Mutations in a minibinder against an F5/8 type C domain-containing protein

The surface covered by the binder combined a helical stretch rich in aromatic and aliphatic side chains with neighbouring loops and strands that carried polar and charged groups. It belonged to an F5/8 type C domain-containing protein from Adineta steineri, and the binder, a miniprotein of 69 residues, faced it with two helices. All structures and binding outcomes described here were computed, not measured.

Target sequence: MQSILIIFTTLCFFFKYSSSQELDCHDVCDYLVTYNITKTLSKSAAVTASGFCDPNIWYCSQHGSVADQASSLADPDKSGNGWNSIGYAPQYVQLDLTEKYRVSCVRLKVHMSSHGPTHHTLWAGDNLNRLRVVKELINETAPNRPWLNVTFNPPLDEVRFLRLTTTVSPSWVAWWKFLVYGN

Starting binder sequence: MEENLTPEQKELKKKLREAIDEVIKEYPNVEVAYAMFERAKELMKEANPDYTVEELKEMFREIAKEVLQ

The predicted pose of the binder on its target:
């Protein structure tokens, strides 16, 4: 388990610096979608959060309505500026997939732009009262707004809810994408 | 690793991708894909240039059958 995690992190780092479109530069998650082995589960998800930027406030105008923030966050085919909590940590955003699925991976596109330490925690489960931690993302939020890919091997069974919490952030908590793939 | 690939390693990577692409069509399964990708990473470390695409396909088919049993 730890050797697999170390190898994955190392290979992703090297490929990001050398080139962009090779087999080892892409997460297996994207490969699975390309061959229709998994589907995007988050596209239809109900989104809830600790808060949403109110588009009637001038510094929120780029985010649109709550519905626009939800769809641009969770749907890979929707353009937009994602979700903004309008606050510093602690904050959360949560997906309800409406049914239970086997989750293969999660892709997160960072919207937070400030330099500084971050701590994000991904929770998953079939019941809001029984979510478990499935990934810790510590100091993974660089100012260049990277994609953060989380692959589950084996996939997570019986997942209906995913919650992304942030307990440390140098800026308002915001995500461009929170995409979930599986079957 | 990518930036330092020899011509032989680049050719092996191309053969691996071709073999994986063919076998995933035969076994469209998440765990099979995971296992093939892990084995491909190991084969790239070994960097044996003598593999043929057909040998790689057979290797990946055996992995798929073992995963699915």
């Amino acid at each position: 388990m730890q050797s697999i995690l170390i190898i994955f992190t190392t290979l992703c780092f090297f490929f990001k610096y050398s080139s962009s479109q090779e087999l080892d530069c892409h997460d297996v998650c994207d490969y699975l979608v390309t061959y229709n082995i998994t589907k995007t589960l988050s596209k239809s998800a109900a989104v809830t959060a600790s808060g949403f930027c109110d588009p009637n406030i001038w510094y929120c105008s780029q985010h649109g309505s709550v519905a626009d923030q939800a769809s641009s966050l969770a749907d890979p085919d929707k353009s937009g500026n994602g979700w903004n909590s309008i606050g510093y940590a602690p904050q959360y955003v949560q997906l309800d997939l409406t049914e239970k699925y086997r989750v293969s991976c999660v892709r997160l596109k960072v919207h937070m732009s400030s330099h500084g330490p971050t701590h994000h925690t991904l929770w998953a489960g079939d019941n809001l009262n029984r979510l478990r931690v499935v990934k810790e993302l510590i100091n993974e939020t660089a100012p260049n707004r990277p994609w953060l890919n989380v692959t589950f091997n084996p996939p997570l069974d019986e997942v209906r809810f995913l919650r992304l919490t942030t307990t440390v952030s140098p800026s308002w908590v915001a995500w461009w994408k929170f995409l979930v793939y599986g079957n | 690793m990518e930036e330092n690939l020899t011509p032989e390693q680049k050719e092996l990577k191309k053969k691996l991708r071709e073999a994986i692409d063919e076998v995933i069509k035969e076994y469209p399964n998440v765990e099979v894909a995971y296992a093939m990708f892990e084995r491909a990473k190991e084969l790239m470390k070994e960097a044996n240039p003598d593999y043929t695409v057909e040998e790689l396909k057979e290797m990946f088919r055996e992995i798929a059958k073992e995963v699915l049993q």

Trial 1. The F37M variant was predicted to form a less tight complex with the target than the starting design. Phe37, on binder helix 2, had rested against target Leu23, Val28 and Tyr31. Methionine kept the latter two but lost Leu23 as the binder moved, suggesting that the broad ring covered this hydrophobic patch better in the starting arrangement.

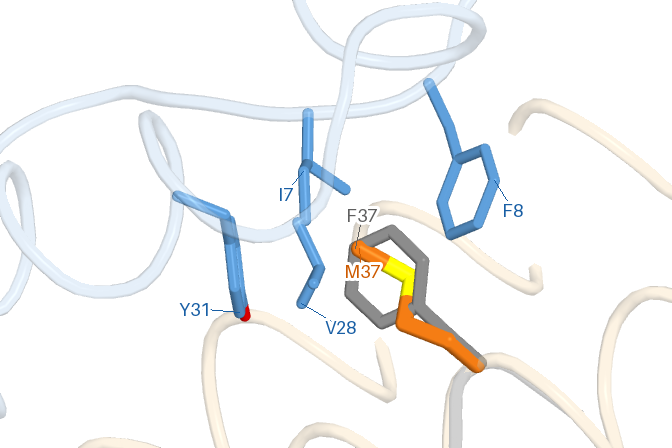
F37M near target Val28 and Tyr31, with the old binder laid onto the new pose, the old side chain gray, the new one orange and target residues blue. Throughout, dashed lines are the polar contacts of just the one model drawn; the text goes by what most predictions agree on, which may be fewer bonds.

Trial 2. The binder received V30L, and the predicted outcome was a decline in binding. At the start of helix 2, valine had touched target Leu32, while leucine also reached Ser104 and Pro155. However, the binder shifted, and its Glu31 lost a salt bridge to target Arg102. The extra bulk may have cost more in neighbouring contacts than it supplied.

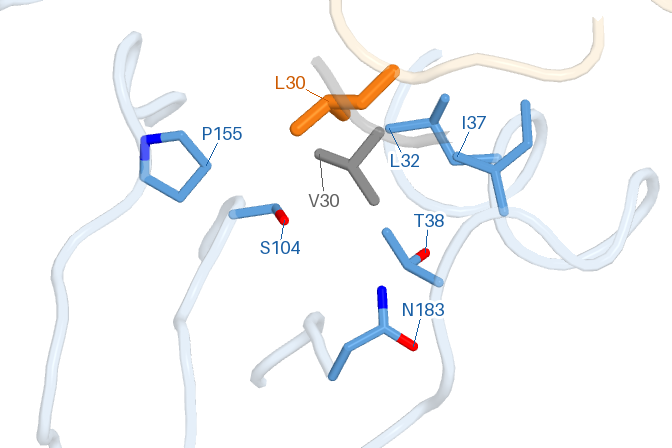
V30L beside target Leu32, Ser104 and Pro155.

Trial 3. The modelled interaction of the E3K/A33S/F37Y/E38Q variant lost much strength against the starting design, and no reliable pose emerged. Binder Glu3 and Glu38 had made no lasting contacts, whereas Ala33 and Phe37 had faced the hydrophobic surface around target Val28. Burying new hydroxyl groups there could have been costly, although no mutation was tested alone.

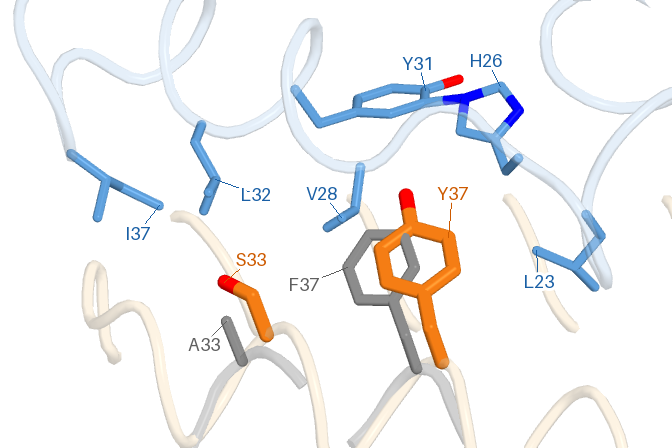
A33S/F37Y with target Leu23, Val28, Tyr31 and Leu32.

Trial 4. Here K13N/I24A/E31D/Y34F sharply lowered predicted binding, leaving the binder's placement uncertain. On helix 1, Ile24 had nestled among target Tyr31, Tyr35 and Ile37. On helix 2, Tyr34 had hydrogen-bonded to the backbone of target Ser104 and Phe152. Alanine offered less packing surface and phenylalanine lacked the hydroxyl, but these losses could not be separated from the other changes.

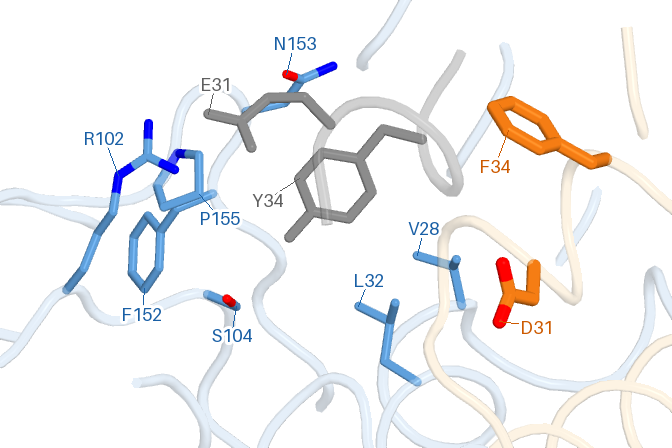
E31D/Y34F laid onto the earlier pose, near target Arg102, Ser104 and Phe152.

Trial 5. The complex with the E2S/R17F/I24Y/E38L variant was predicted to be far less tight than the starting one. Binder Arg17 and Ile24 had both lain against target Tyr31. Aromatic rings at both positions might have crowded that residue, but there was no dependable structure to confirm it.

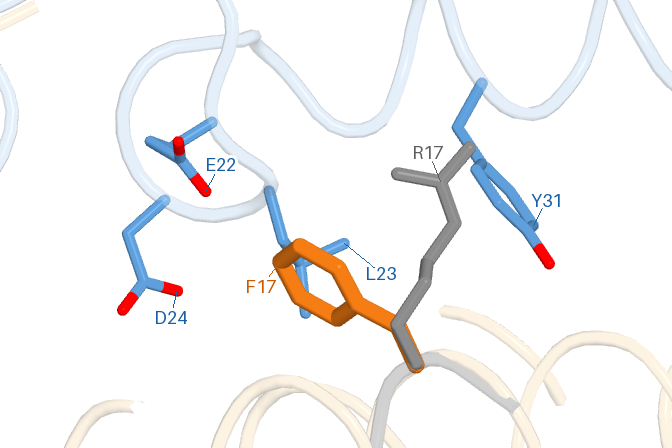
R17F laid onto the earlier pose, near target Leu23 and Tyr31.

Trial 6. The binder received N4H/I20M/E31D/Y34L, and the predicted outcome was an improvement. Met20, on helix 1, traded isoleucine's packing on target Tyr31 for contact with Leu23, while its backbone hydrogen-bonded to Tyr31. The shorter Asp31 preserved the salt bridge to target Arg102. Leu34 gave up tyrosine's hydrogen bonds and much of its packing, retaining target Asn153 and Pro155, and His4, in a loop, made no lasting contact. The binder resettled with its Ala33 against target Tyr31, so a better overall fit may have outweighed the losses. All four mutations were carried forward as the best design so far, with none individually creditable.

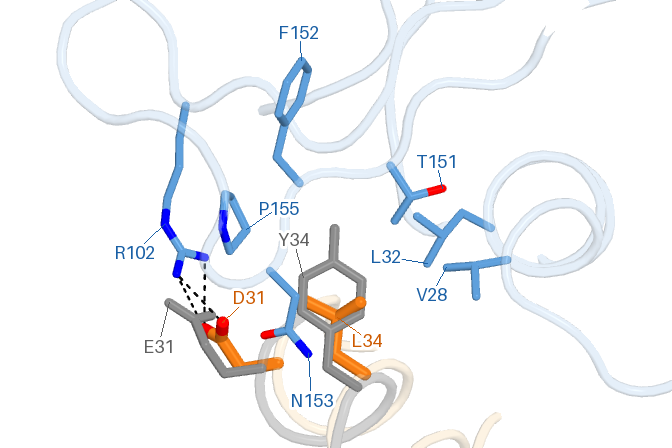
E31D/Y34L with target Arg102, Asn153 and Pro155.

Trial 7. The computed interaction of the K45R variant kept roughly the strength of the best design so far. Neither side chain at this helix 2 position engaged the target steadily, and the positive charge was conserved. A shift parted binder Arg17 from target Tyr31 at no apparent cost. The mutation was not retained.

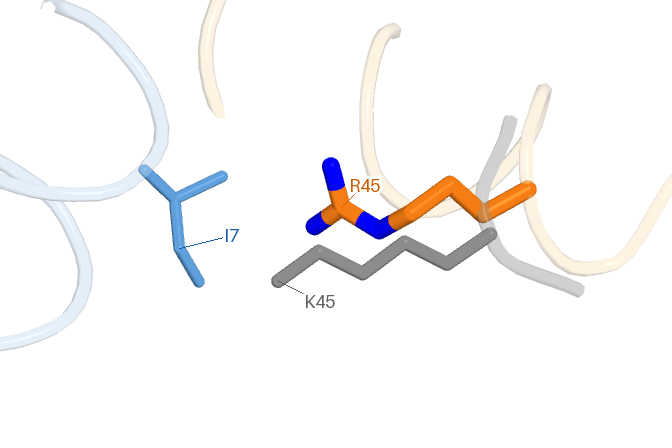
K45R shown with target Ile7.

Trial 8. Here L16T/R17S/D31Q/F37W greatly lowered predicted binding, and the model settled on no trustworthy pose. Binder Leu16 had touched target Leu23, Arg17 had touched Tyr31, and Asp31 had paired with Arg102. Smaller polar residues on helix 1, the lost negative charge, or a bulky indole in place of Phe37 could each have contributed.

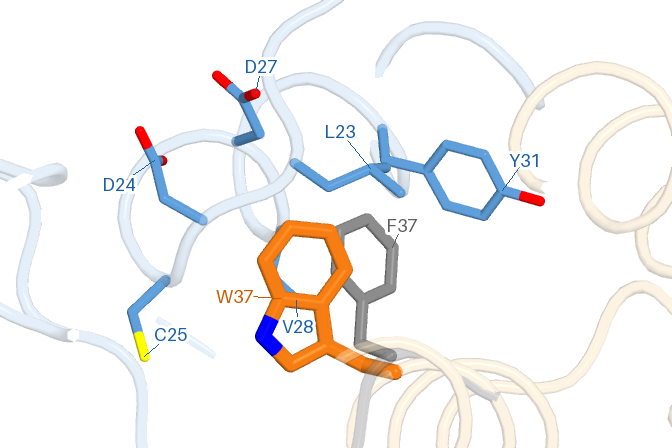
F37W laid onto the earlier pose, among target Leu23, Val28 and Tyr31.

Trial 9. The M20F variant was expected to bind less tightly than the best design so far. Methionine had contacted target Leu23, whereas the ring met target Phe13, Phe14 and Tyr31. In the altered pose, binder Asp21 lost its packing on target Tyr35, as did binder Ala33 on Tyr31. The new aromatic contacts apparently drew the binder out of a better fit.

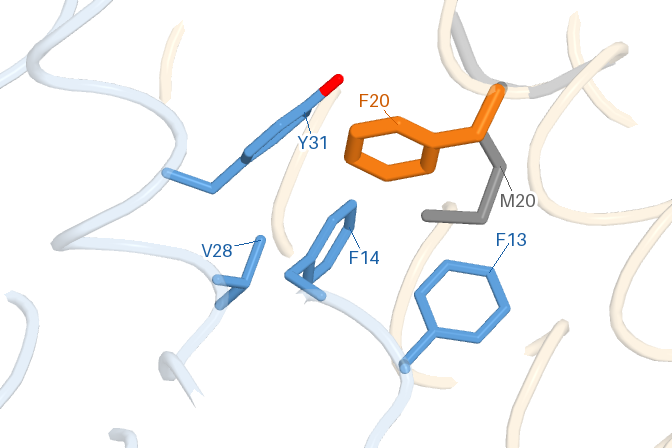
M20F with target Phe13, Phe14 and Tyr31, the old binder laid onto the new pose.

Trial 10. The binder received E38L, and the predicted outcome was a steep decline, with no well-defined pose. Glu38, on helix 2, had only grazed target Asn153, so its contacts did not explain the size of the loss. Leucine may have been ill suited to a polar edge of the interface.

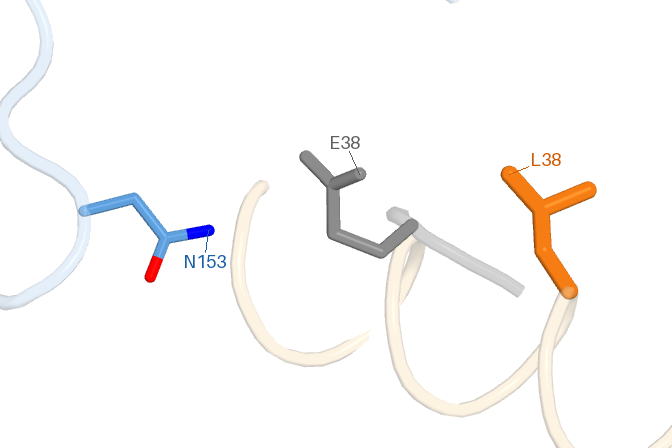
E38L laid onto the earlier pose, beside target Asn153.

Trial 11. The modelled interaction of the K13L/V30A/L34F/F37Y variant was far weaker than that of the best design so far, and its geometry was unresolved. Every replaced residue had touched the target: Lys13 at Glu22 and Leu23, Val30 at Ile37, Leu34 at Asn153 and Pro155, and Phe37 around Val28. With so much altered, no single cause could be identified.

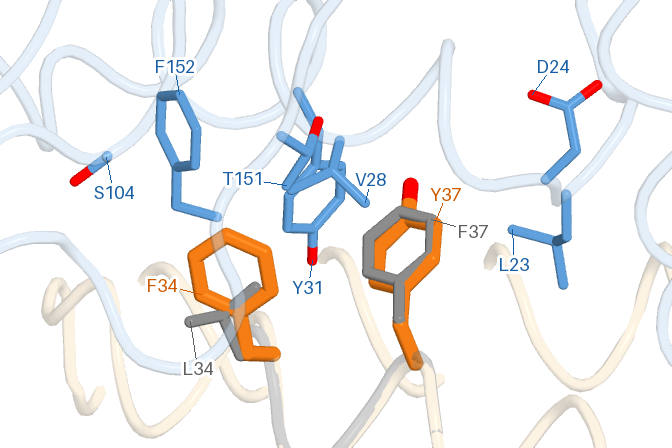
L34F/F37Y laid onto the earlier pose, near target Val28, Tyr31 and Phe152.

Trial 12. Here E2A/M20F/V30P/E38A lowered predicted binding severely and left no credible pose. M20F had already been unfavorable alone, and binder Glu38 again lost its carboxylate. Proline, replacing the valine that had touched target Ile37, might also have changed the packing at the start of helix 2.

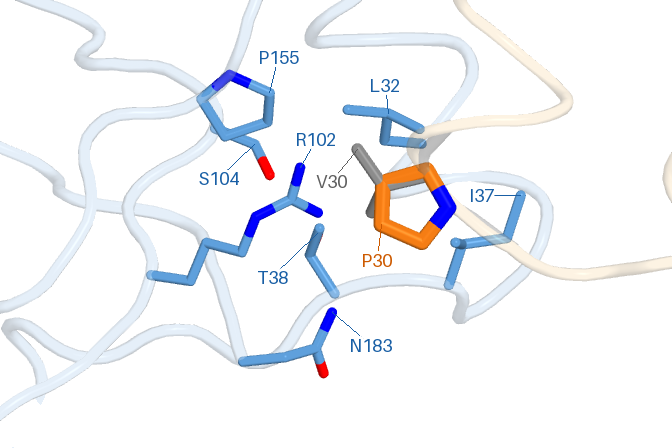
V30P laid onto the earlier pose, near target Leu32, Ile37 and Arg102.

Trial 13. The R17Y/D21L/L34M/K45E variant was predicted to form a far looser complex than the best design so far. Binder position 17 moved from target Tyr31 to Leu23 and Cys25, while Met34 reached target Val28 and Thr151 but left Pro155. Leu21 lay against target Tyr31 and Tyr35 but could not reproduce aspartate's hydrogen bond to Tyr35. Binder Lys13 and Phe37 also lost target Leu23. The new packing seemingly failed to repay these losses.

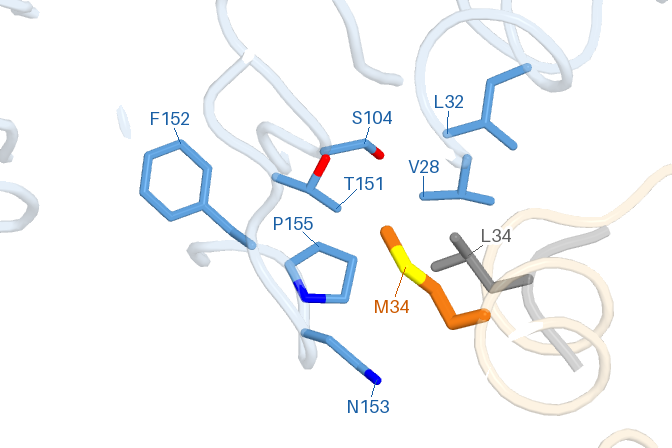
L34M with target Val28, Thr151, Asn153 and Pro155.

Trial 14. The binder received E2S/E3N/D21M/K25L, and the computed outcome was a large decline. The two loop positions remained without lasting contacts. On helix 1, Met21 still touched target Tyr35 but lost the hydrogen bond to it, and Leu25 only brushed the ring on which lysine had rested. A weaker hold on Tyr35 was a plausible cause, despite a new salt bridge from binder Lys13 to target Asp24.

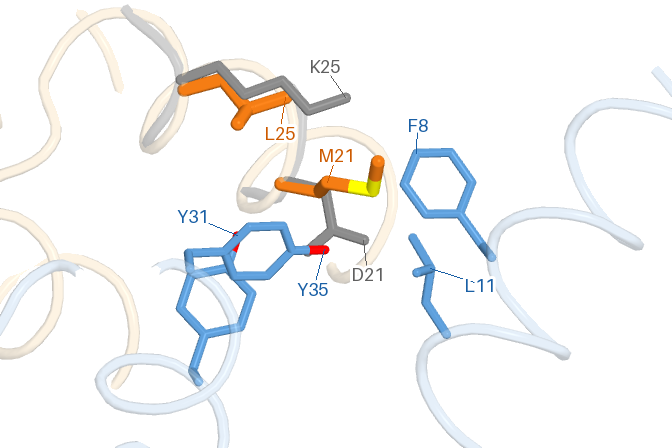
D21M/K25L near target Tyr31 and Tyr35, the old binder laid onto the new pose.

Trial 15. The predicted interaction of the K41M variant lost a great deal of strength against the best design so far, and the binder could not be placed reliably. Lys41, on helix 2, had made only glancing contact with target Cys25, too little to explain the result. Since methionine was similar in length, the missing charge was a possible reason.

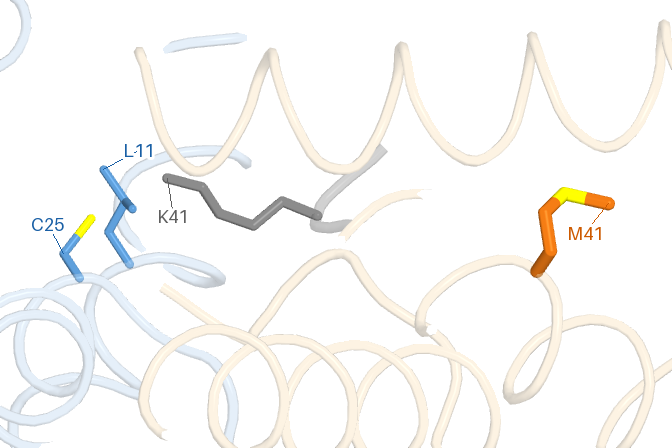
K41M laid onto the earlier pose, with target Leu11 and Cys25.

Trial 16. Here F37M raised predicted binding greatly, and the variant became the best design so far. Methionine kept target Val28 and Tyr31 and exchanged Leu23 for His26. As the pose adjusted, binder His4 met target Glu22, and binder Lys13 left Leu23 to touch Cys25 and hydrogen-bond to the backbone of Asp24. The same mutation had been unfavorable in trial 1, where it gained no replacement for Leu23. The mutations from trial 6 presumably allowed an arrangement in which a flexible side chain fitted better than a rigid ring.

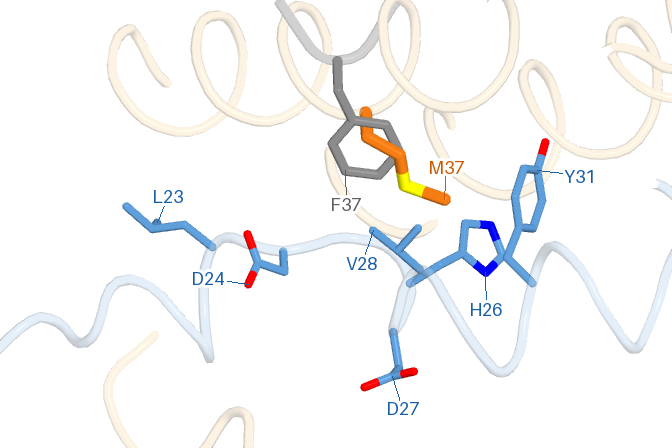
F37M among target Leu23, His26, Val28 and Tyr31.

Trial 17. The E2D/L16E/L34A/A40V variant was expected to bind far less tightly than the best design so far, and it yielded no dependable structure. Binder Leu16 had rested on target Cys25, and Leu34 on Asn153 and Pro155. Placing a charge at the first site and shortening the side chain at the second could both have undermined hydrophobic packing.

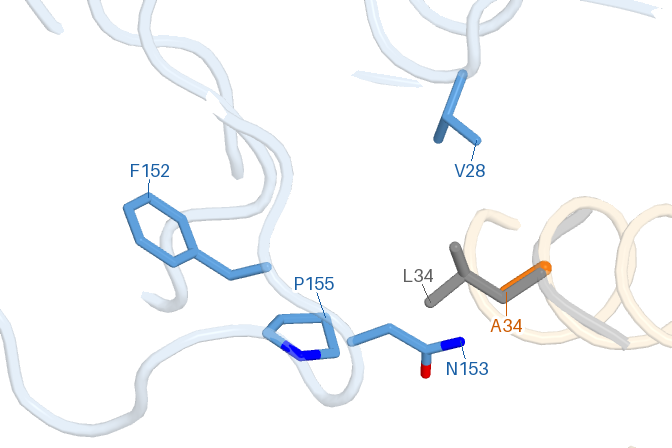
L34A laid onto the earlier pose, near target Asn153 and Pro155.

Trial 18. The binder received K41V, and the predicted outcome was a large decline, with the pose left in doubt. Lys41 had by then formed a salt bridge with target Asp24, which valine could not make. Methionine had fared badly before that bridge appeared, however, so the two trials suggested a broader need for charge or polarity here.

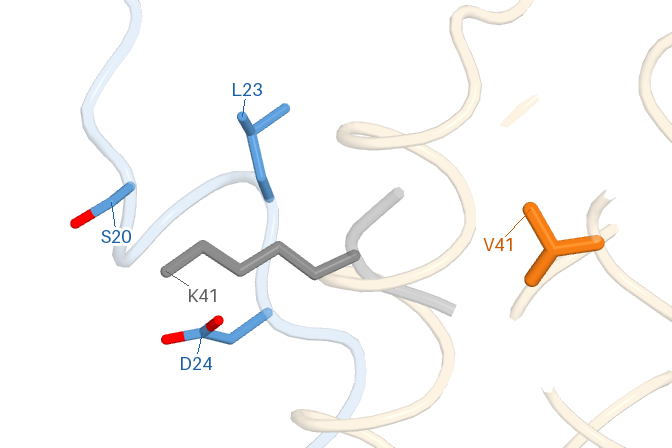
K41V laid onto the earlier pose, near target Ser20, Leu23 and Asp24.

The best design overall came from trial 16 and carried N4H/I20M/E31D/Y34L/F37M. It was predicted to bind far better than the starting design, and its interface was modelled with confidence.

Final binder sequence: MEEHLTPEQKELKKKLREAMDEVIKEYPNVDVALAMMERAKELMKEANPDYTVEELKEMFREIAKEVLQ

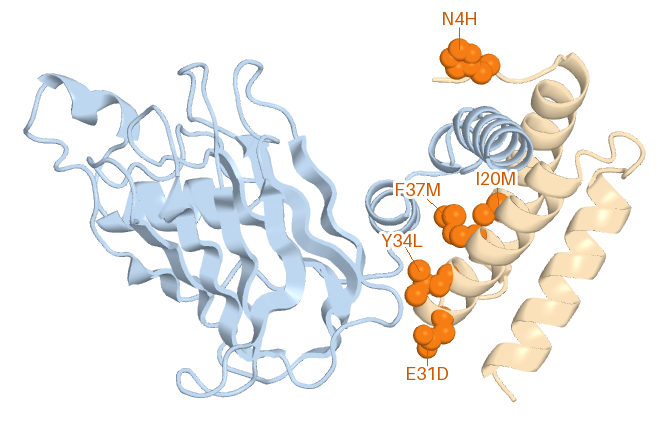
The whole final complex, with the target pale blue, the binder pale orange and side chains that differ from the start as orange spheres.

The predictions favored a center of medium-sized, nonaromatic side chains. Binder Met20 and Met37 lay at target His26 and Tyr31, Ile24 among Tyr31, Tyr35 and Ile37, Val30 on Ile37, and Leu34 on Asn153 and Pro155. Single mutations supported methionine over phenylalanine at position 20 and valine over leucine at position 30. Methionine was preferred at position 37 only once the mutations of trial 6 were present.

Around that center, the predictions favored polar side chains. Binder Lys41 paired with target Asp24, binder Glu38 hydrogen-bonded to target Asn153, and hydrophobic replacement of either alone was heavily penalized. Other links, tested only in combination, joined binder Asp21 to target His26 and Tyr35, Asp31 to Arg102, and Lys13 and Arg17 to the target backbone between Glu22 and Cys25. The changes to avoid, on this computed evidence, were extra bulk at positions 20 and 30, probably larger aromatics at 37, and hydrophobic residues in place of the charged rim, even where that rim seemed scarcely to reach the target.